The target was 50S ribosomal protein L22 from the unclassified Microgenomates group.

Target sequence: MTLIKARNKFVRMSPRKIRQLVDHVKALSPAMALSQLEFVPKAAALPLAKTIRQAIANASHNLKIDQKSLKFKEIFVDEGKAAKRADKSHGSRFDRGIIKKKNSHITVILESR

Starting minibinder sequence: GIRERLDSVVEFIRRKSSKANRLLERAKEAVRRLDYREFERLAKRIMHTLWDEISSEDWFYILRRFLSIIEDLANQ

The two are predicted to dock like this:
């Protein structure tokens, strides 16, 4: 059993919306997931699709694994924490006007037999 | 059949948004001709149009219904 990982950090998309896409595709093969993401507008699909394609490329290019043998072990989305340093630097009310960053981190883990 | 299932999905969509109406009429015609490739192309455009028009739950419901129809058309 071999695990292959890819990660896409600092995605400017709501973690909730990404997780809804993940819930839809996580039971599919990676190839089928990419095919079904074509039904999602390109800008919305791109962060997840890019991460899936990178994981497949890592497996096939670096490890010579047949793409047909790959399946999702796990896909998860983390919300990036507000930096503790930002909390100290945001001691004034002016900081409440700063655009709030949607920092999502997408992790795709594939497995091979 | 397939026509009835598509009609049901079309009615569901029309209650939620009018923005895909022309595409839905073309999709019904594609199904009448058993043209799964054209239906798939139209389904993608419909889903793109609806992305910001309806709730995520409704959006994924519609997608699952379209995928089922595409599979059945491809097996004709």
């Amino acid at each position: 059993m071999t695990l292959i990982k890819a990660r896409n950090k600092f995605v400017r998309m709501s973690p909730r919306k990404i997780r809804q896409l993940v819930d839809h595709v996580k039971a599919l093969s990676p190839a089928m997931a990419l095919s079904q993401l074509e039904f999602v507008p390109k800008a919305a699909a791109l962060p997840l699709a890019k991460t899936i394609r990178q994981a497949i490329a890592n497996a096939s290019h670096n490890l010579k694994i047949d793409q047909k043998s790959l399946k999702f072990k796990e896909i998860f989305v983390d919300e990036g924490k507000a930096a503790k340093r930002a909390d100290k630097s945001h001691g004034s009310r002016f900081d409440r006007g700063i655009i709030k960053k949607k920092n999502s981190h997408i992790t795709v883990i594939l497995e091979s037999r | 059949g397939i026509r009835e299932r598509l009609d049901s999905v079309v009615e569901f969509i029309r209650r939620k948004s009018s923005k895909a109406n022309r595409l839905l009429e073309r999709a019904k015609e594609a199904v009448r001709r058993l043209d799964y490739r054209e239906f798939e192309r139209l389904a993608k455009r419909i889903m793109h149009t609806l992305w910001d028009e309806i709730s995520s739950e409704d959006w994924f419901y519609i997608l699952r219904r379209f995928l089922s129809i595409i599979e059945d058309l491809a097996n004709q």

All structures and effects on binding described here were computed, not measured.

The edit Y36->E rendered the binder neither more nor less potent in predicted binding. This position in the binder's third helix made no lasting contact with the target as either tyrosine or glutamate. The starting design remained the baseline.

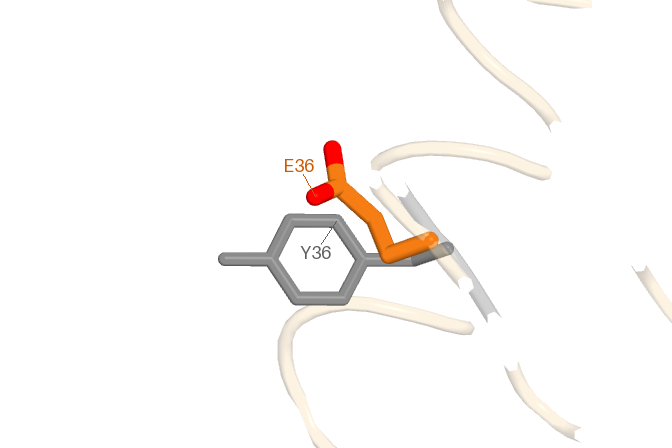
Y36->E is shown with no target residue close enough to draw; close-ups color the old side chain gray, the new one orange and target residues blue. Here and below, any dashes link polar atoms that lie close in one sampled model; the text follows the consensus of the predictions, so the two can differ.

With E40->K, H48->R and W59->R together, the binder was predicted to bind more tightly, and this variant became the baseline. In the third helix, E40 had only grazed the target's F39, whereas K40 packed against it and formed a salt bridge with the target's E38. R48 kept the histidine's contact with target P41 but lost its packing and backbone hydrogen bonds within the target's E38 to V40 stretch. In the fourth helix, R59 gave up the tryptophan's packing on target F39 and V40.

The binder also shifted. Its A43 took over from M47 against target F39, its W51 left target K17 and A44 for K42, and its D52 formed a salt bridge with that lysine. Better charge pairing plausibly helped, but no single edit could be credited.

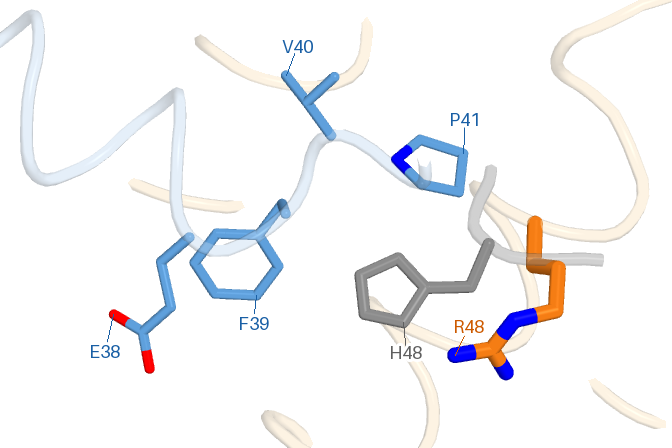
H48->R is shown with target E38, F39, V40 and P41.

For the variant with A43->R, D52->P and L63->I, modelled affinity declined sharply. Binder R43 still lay against target F39, and I63 kept the leucine's contacts with target Q36 and F39. P52, however, lost the salt bridge to target K42, and the binder's K40 lost hold of target E38 and F39. Some new packing appeared elsewhere, but proline lacks the backbone hydrogen that a helix needs and may have distorted the third helix. The edits were dropped.

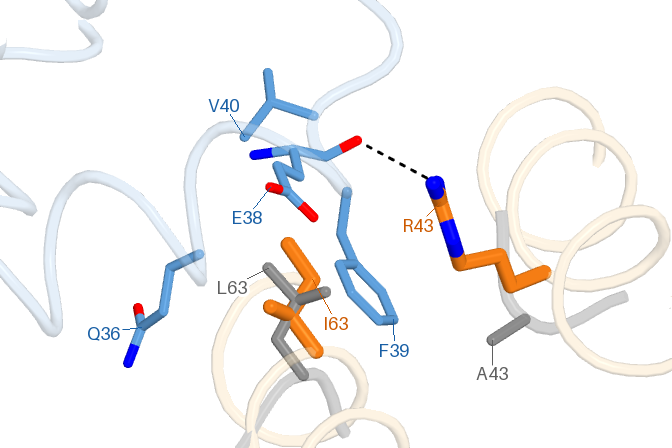
L63->I and A43->R are shown with target Q36, E38, F39 and V40.

Predicted affinity for the D72->A variant stayed about the same, so the baseline stood. Neither side chain at this fourth-helix position engaged the target, which probably explains why removing the charge mattered little.

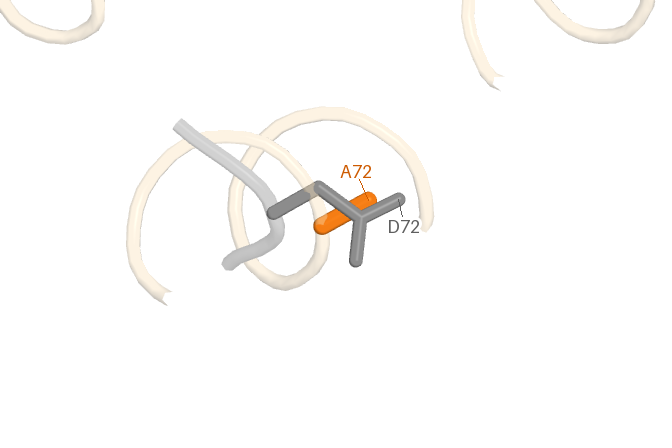
D72->A is shown with no target residue close enough to draw.

The K40->I variant was built from the baseline and was predicted to be neither a stronger nor a weaker binder. Isoleucine still packed on target F39, but the salt bridges from binder positions 40 and 44 to target E38 both disappeared. Those charge pairs thus seemed dispensable, at least with a hydrophobic side chain at 40. K40 was retained.

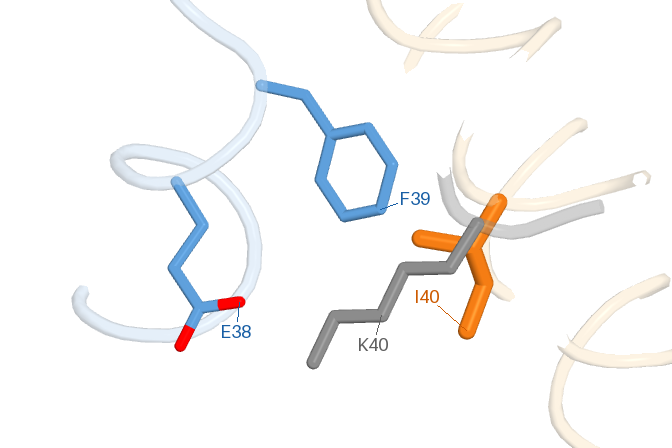
K40->I is shown with target E38 and F39.

A43->E made the binder less potent in predicted binding and was not kept. Like alanine, the glutamate packed on target F39, but the binder's L67 slid from target Q36 and F39 toward M32. A longer, charged side chain may have fitted poorly against the aromatic ring and disturbed the neighboring helix.

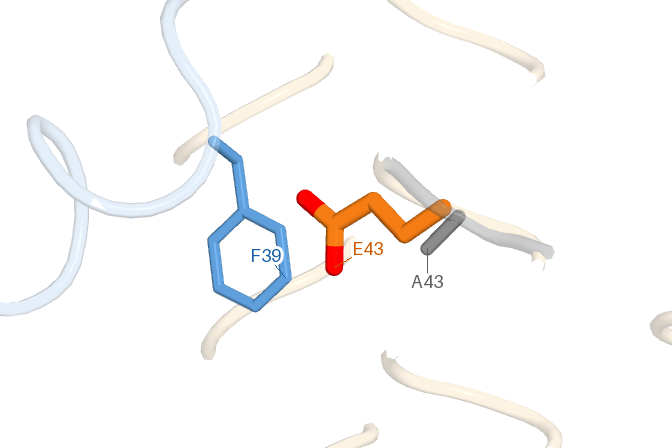
A43->E is shown with target F39.

With L34->G, D35->S and I70->A, the binder was expected to bind less tightly, and the baseline was unchanged. Binder positions 34 and 35 lay in a loop and had no stable target contact before or after. In the fourth helix, I70 had packed on target F39, which alanine scarcely reached, while the binder's L67 gained a contact with target M32. Lost hydrophobic packing was a likely cause, although the loop edits could also have contributed.

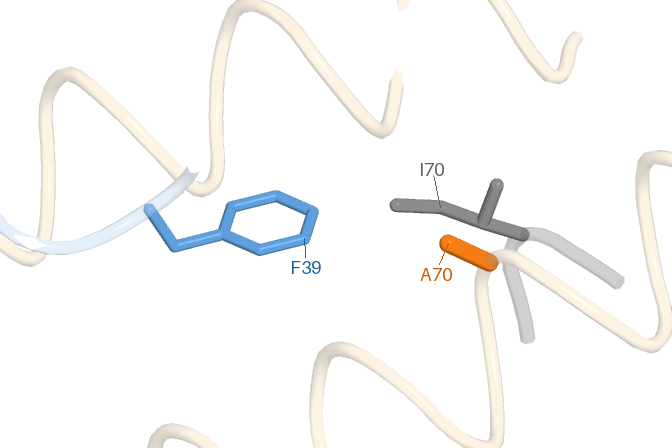
I70->A is shown with target F39.

For the R48->P variant, computed affinity declined, and arginine stayed. Proline still touched target P41, and the binder's F60 gained a contact with target V40, but the salt bridge between binder D52 and target K42 was lost. Since D52 sat one turn along the same helix, a proline-induced distortion could have displaced it.

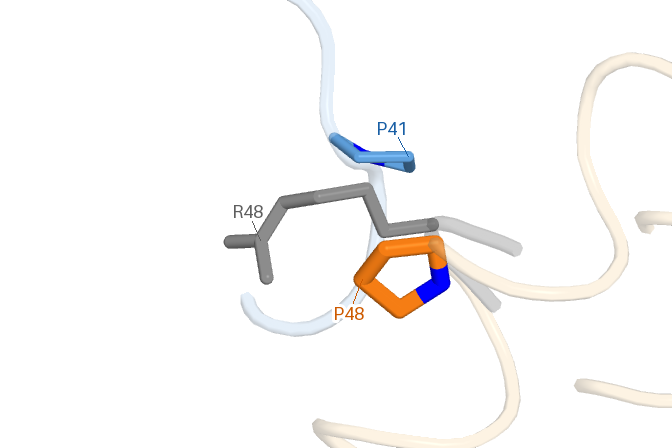
R48->P is shown with target P41.

Predicted affinity for the R64->M variant was essentially unchanged, and the edit was set aside. Both side chains only brushed target Q36 from the fourth helix, apparently too lightly for their chemistry to matter.

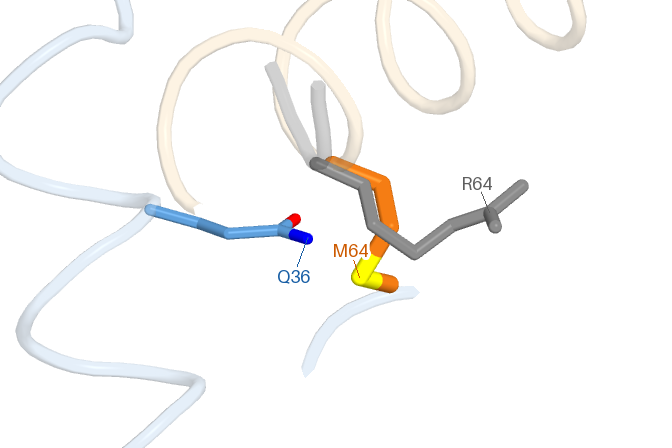
R64->M is shown with target Q36.

Built from the baseline, the F60->I variant was predicted to be the stronger binder, and it became the new baseline. Both residues packed from the fourth helix onto target H24, so the contacts alone did not explain the gain. The smaller, branched isoleucine may have fitted against the target's helix more easily than the aromatic ring did.

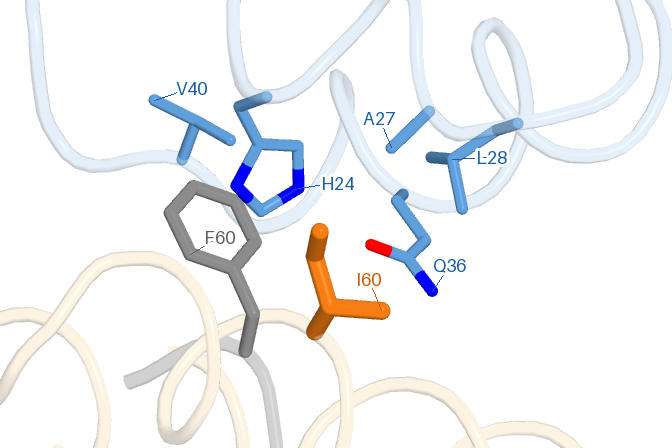
F60->I is shown with target H24, A27, L28, Q36 and V40.

A74->K left the binder's predicted potency about where it was and was not carried forward. Near the end of the fourth helix, neither alanine nor the much longer lysine found a steady partner on the target.

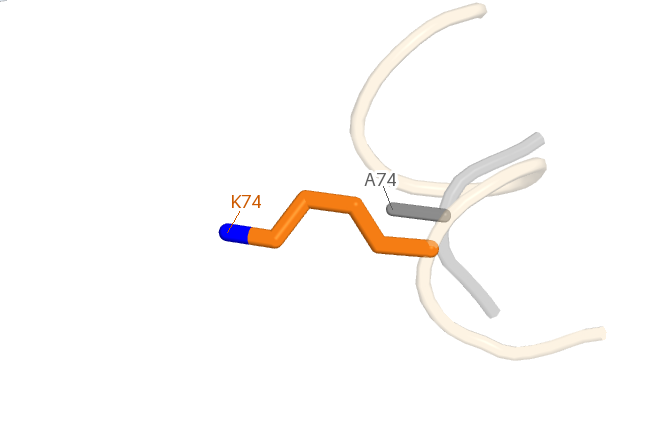
A74->K is shown with no target residue close enough to draw.

With K40->E, R48->H and I60->L, the binder was predicted to bind far less tightly, and the variant was discarded. Binder H48 and L60 preserved the contacts with target P41 and H24, respectively. E40 still packed on target F39, but it replaced a salt bridge with a negative charge beside target E38, and the binder's K44 lost its bridge too. Because neutral isoleucine at 40 had been tolerated, repulsion seemed a likelier cause than the missing bridges, though the other edits may have shared the blame.

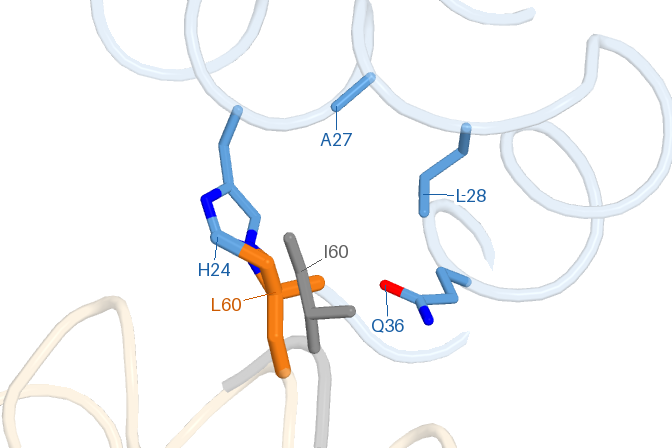
I60->L is shown with target H24, A27, L28 and Q36.

For the I70->E variant, modelled affinity fell, so isoleucine was kept. Glutamate, like alanine earlier, made only glancing contact with target F39. This edit came alone, giving firmer support to the idea that binder position 70 needed a substantial hydrophobic side chain against the ring.

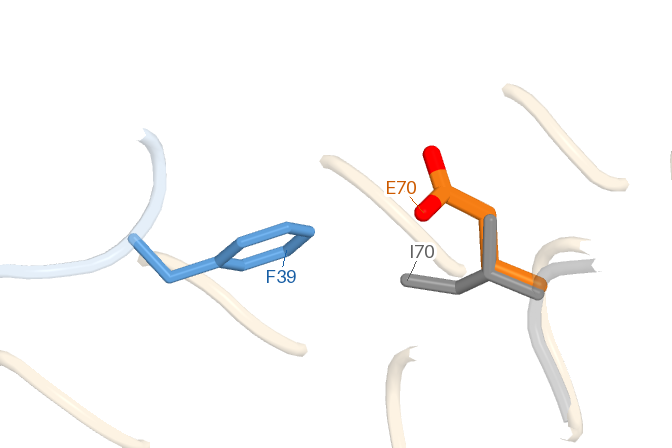
I70->E is shown with target F39.

Predicted affinity for the variant with K28->R, R59->Q and I60->F went down steeply, and the baseline stood. Binder position 28, in the second helix, stayed clear of the target. Q59 lost the arginine's faint contact with target H24, while F60 still packed on that histidine and the binder's S56 gained a hydrogen bond to it. Restoring phenylalanine undid an earlier gain and probably contributed, but the contacts did not account for so large a drop.

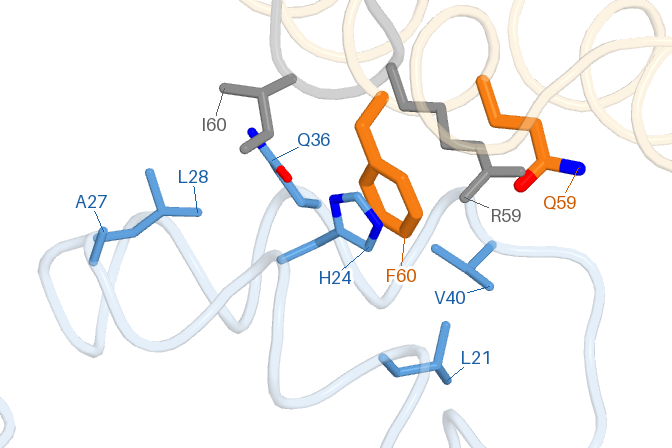
I60->F and R59->Q are shown with target L21, H24, A27, L28, Q36 and V40.

The variant with A43->S, R48->A and L63->F was built from the baseline and was predicted to be a much weaker binder. Binder S43 hardly reached target F39, while A48 still touched target P41. F63 added target M32 and S35 to the leucine's contacts, and the binder's M47 reached target F39. However, binder K40, W51 and I60 lost their packing on target F39, K42 and H24, respectively. The bulky ring may have gained its contacts at its neighbors' expense. None of these edits was kept.

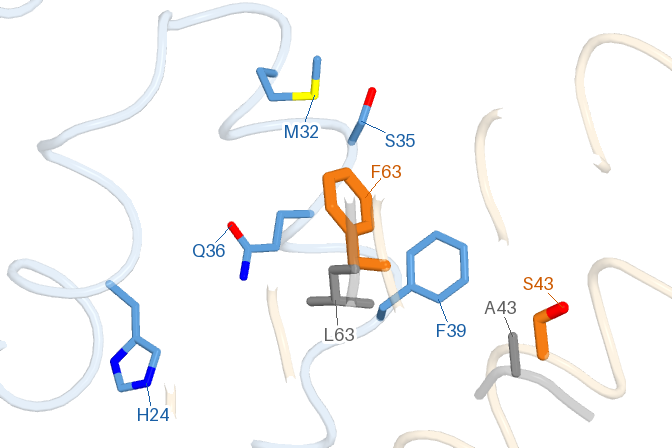
L63->F and A43->S are shown with target H24, M32, S35, Q36 and F39.

W51->R, S56->Q and R59->F together rendered the binder far less potent in predicted binding, and they were dropped. No reliable bound arrangement emerged, so new contacts could not be assigned. In the baseline, binder W51 had covered the target's loop residues V40, P41 and K42, whereas S56 and R59 had merely skimmed target H24. Exchanging that broad aromatic surface for a positive charge near K42 was the leading suspect, though it was not tested alone.

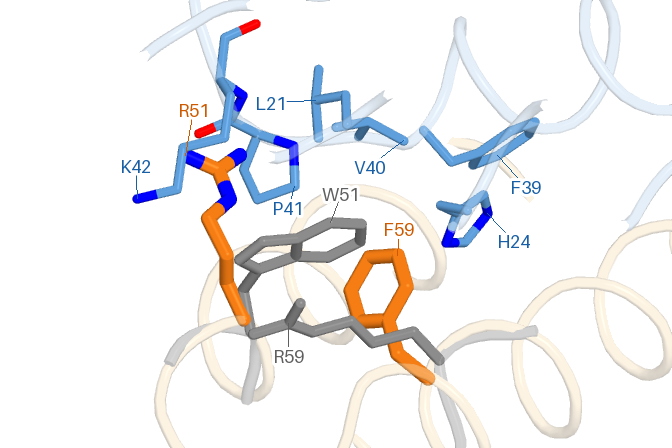
W51->R and R59->F are shown, overlaid on the earlier design's pose, with target L21, H24, F39, V40, P41 and K42.

With K40->V, D52->W and L63->G, the binder was expected to bind far less tightly, and the baseline was retained. Here too, its placement was too uncertain to interpret. The edits removed the side chains that had paired with target E38 and K42, along with the leucine that had packed on target Q36 and F39. Glycine could have both left a cavity and loosened the fourth helix, but the separate effects were unknown.

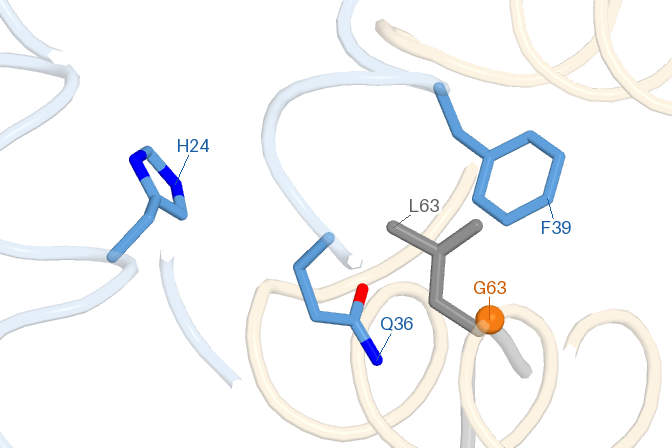
L63->G is shown with target H24, Q36 and F39.

For the L67->I variant, computed affinity held steady, and leucine stayed. Both residues packed from the fourth helix on target S35, Q36 and F39, suggesting that this site accepted either shape of a similarly sized hydrophobic side chain.

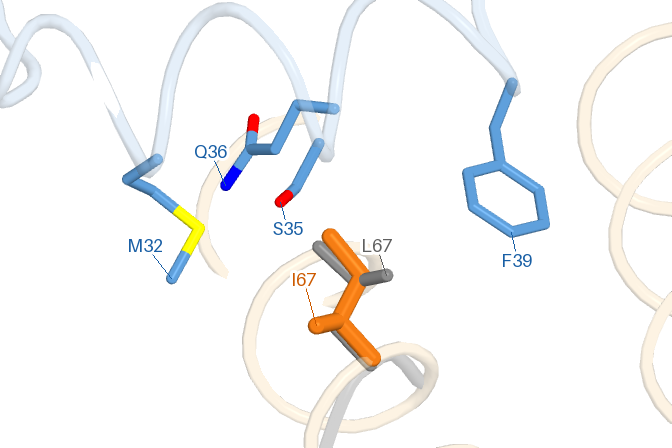
L67->I is shown with target M32, S35, Q36 and F39.

The best design overall carried E40->K, H48->R, W59->R and F60->I. It was predicted to bind far better than the starting design, with a confidently modelled interface.

Final sequence: GIRERLDSVVEFIRRKSSKANRLLERAKEAVRRLDYREFKRLAKRIMRTLWDEISSEDRIYILRRFLSIIEDLANQ

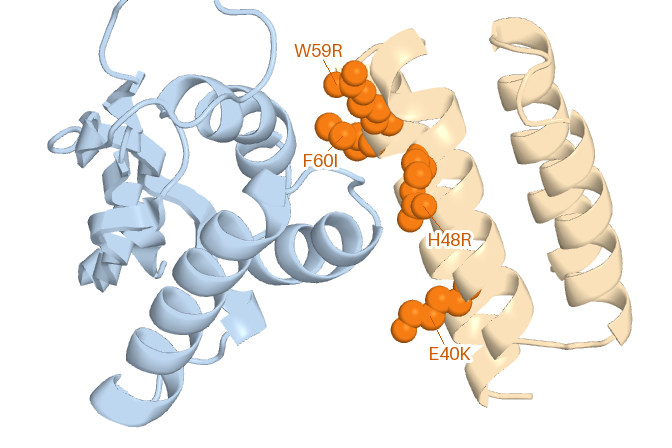
The final complex is shown with the target in pale blue, the binder in pale orange and the side chains that differ from the start as orange spheres.

Overall, the predictions favored a binder whose third and fourth helices enclosed target F39 with nonpolar surface. That meant a small alanine at binder position 43, leucine at 63, leucine or isoleucine at 67 and isoleucine at 70, helped by the hydrocarbon stems of K40 and K44. Against target H24, isoleucine at binder position 60 was preferred to phenylalanine. The best design also covered the target's V40 to K42 loop with W51, touched P41 with R48 and paired D52 with K42, although W51 and D52 were never changed alone. Near target E38, binder position 40 accepted either lysine or isoleucine.

The predictions disfavored glutamate at binder positions 43 and 70 and proline within the third helix. On the less certain evidence of combined edits, they also argued against a negative charge at 40, replacing W51, and making position 63 much larger or smaller. Edits at the binder's peripheral positions 36, 64, 72 and 74 made little predicted difference.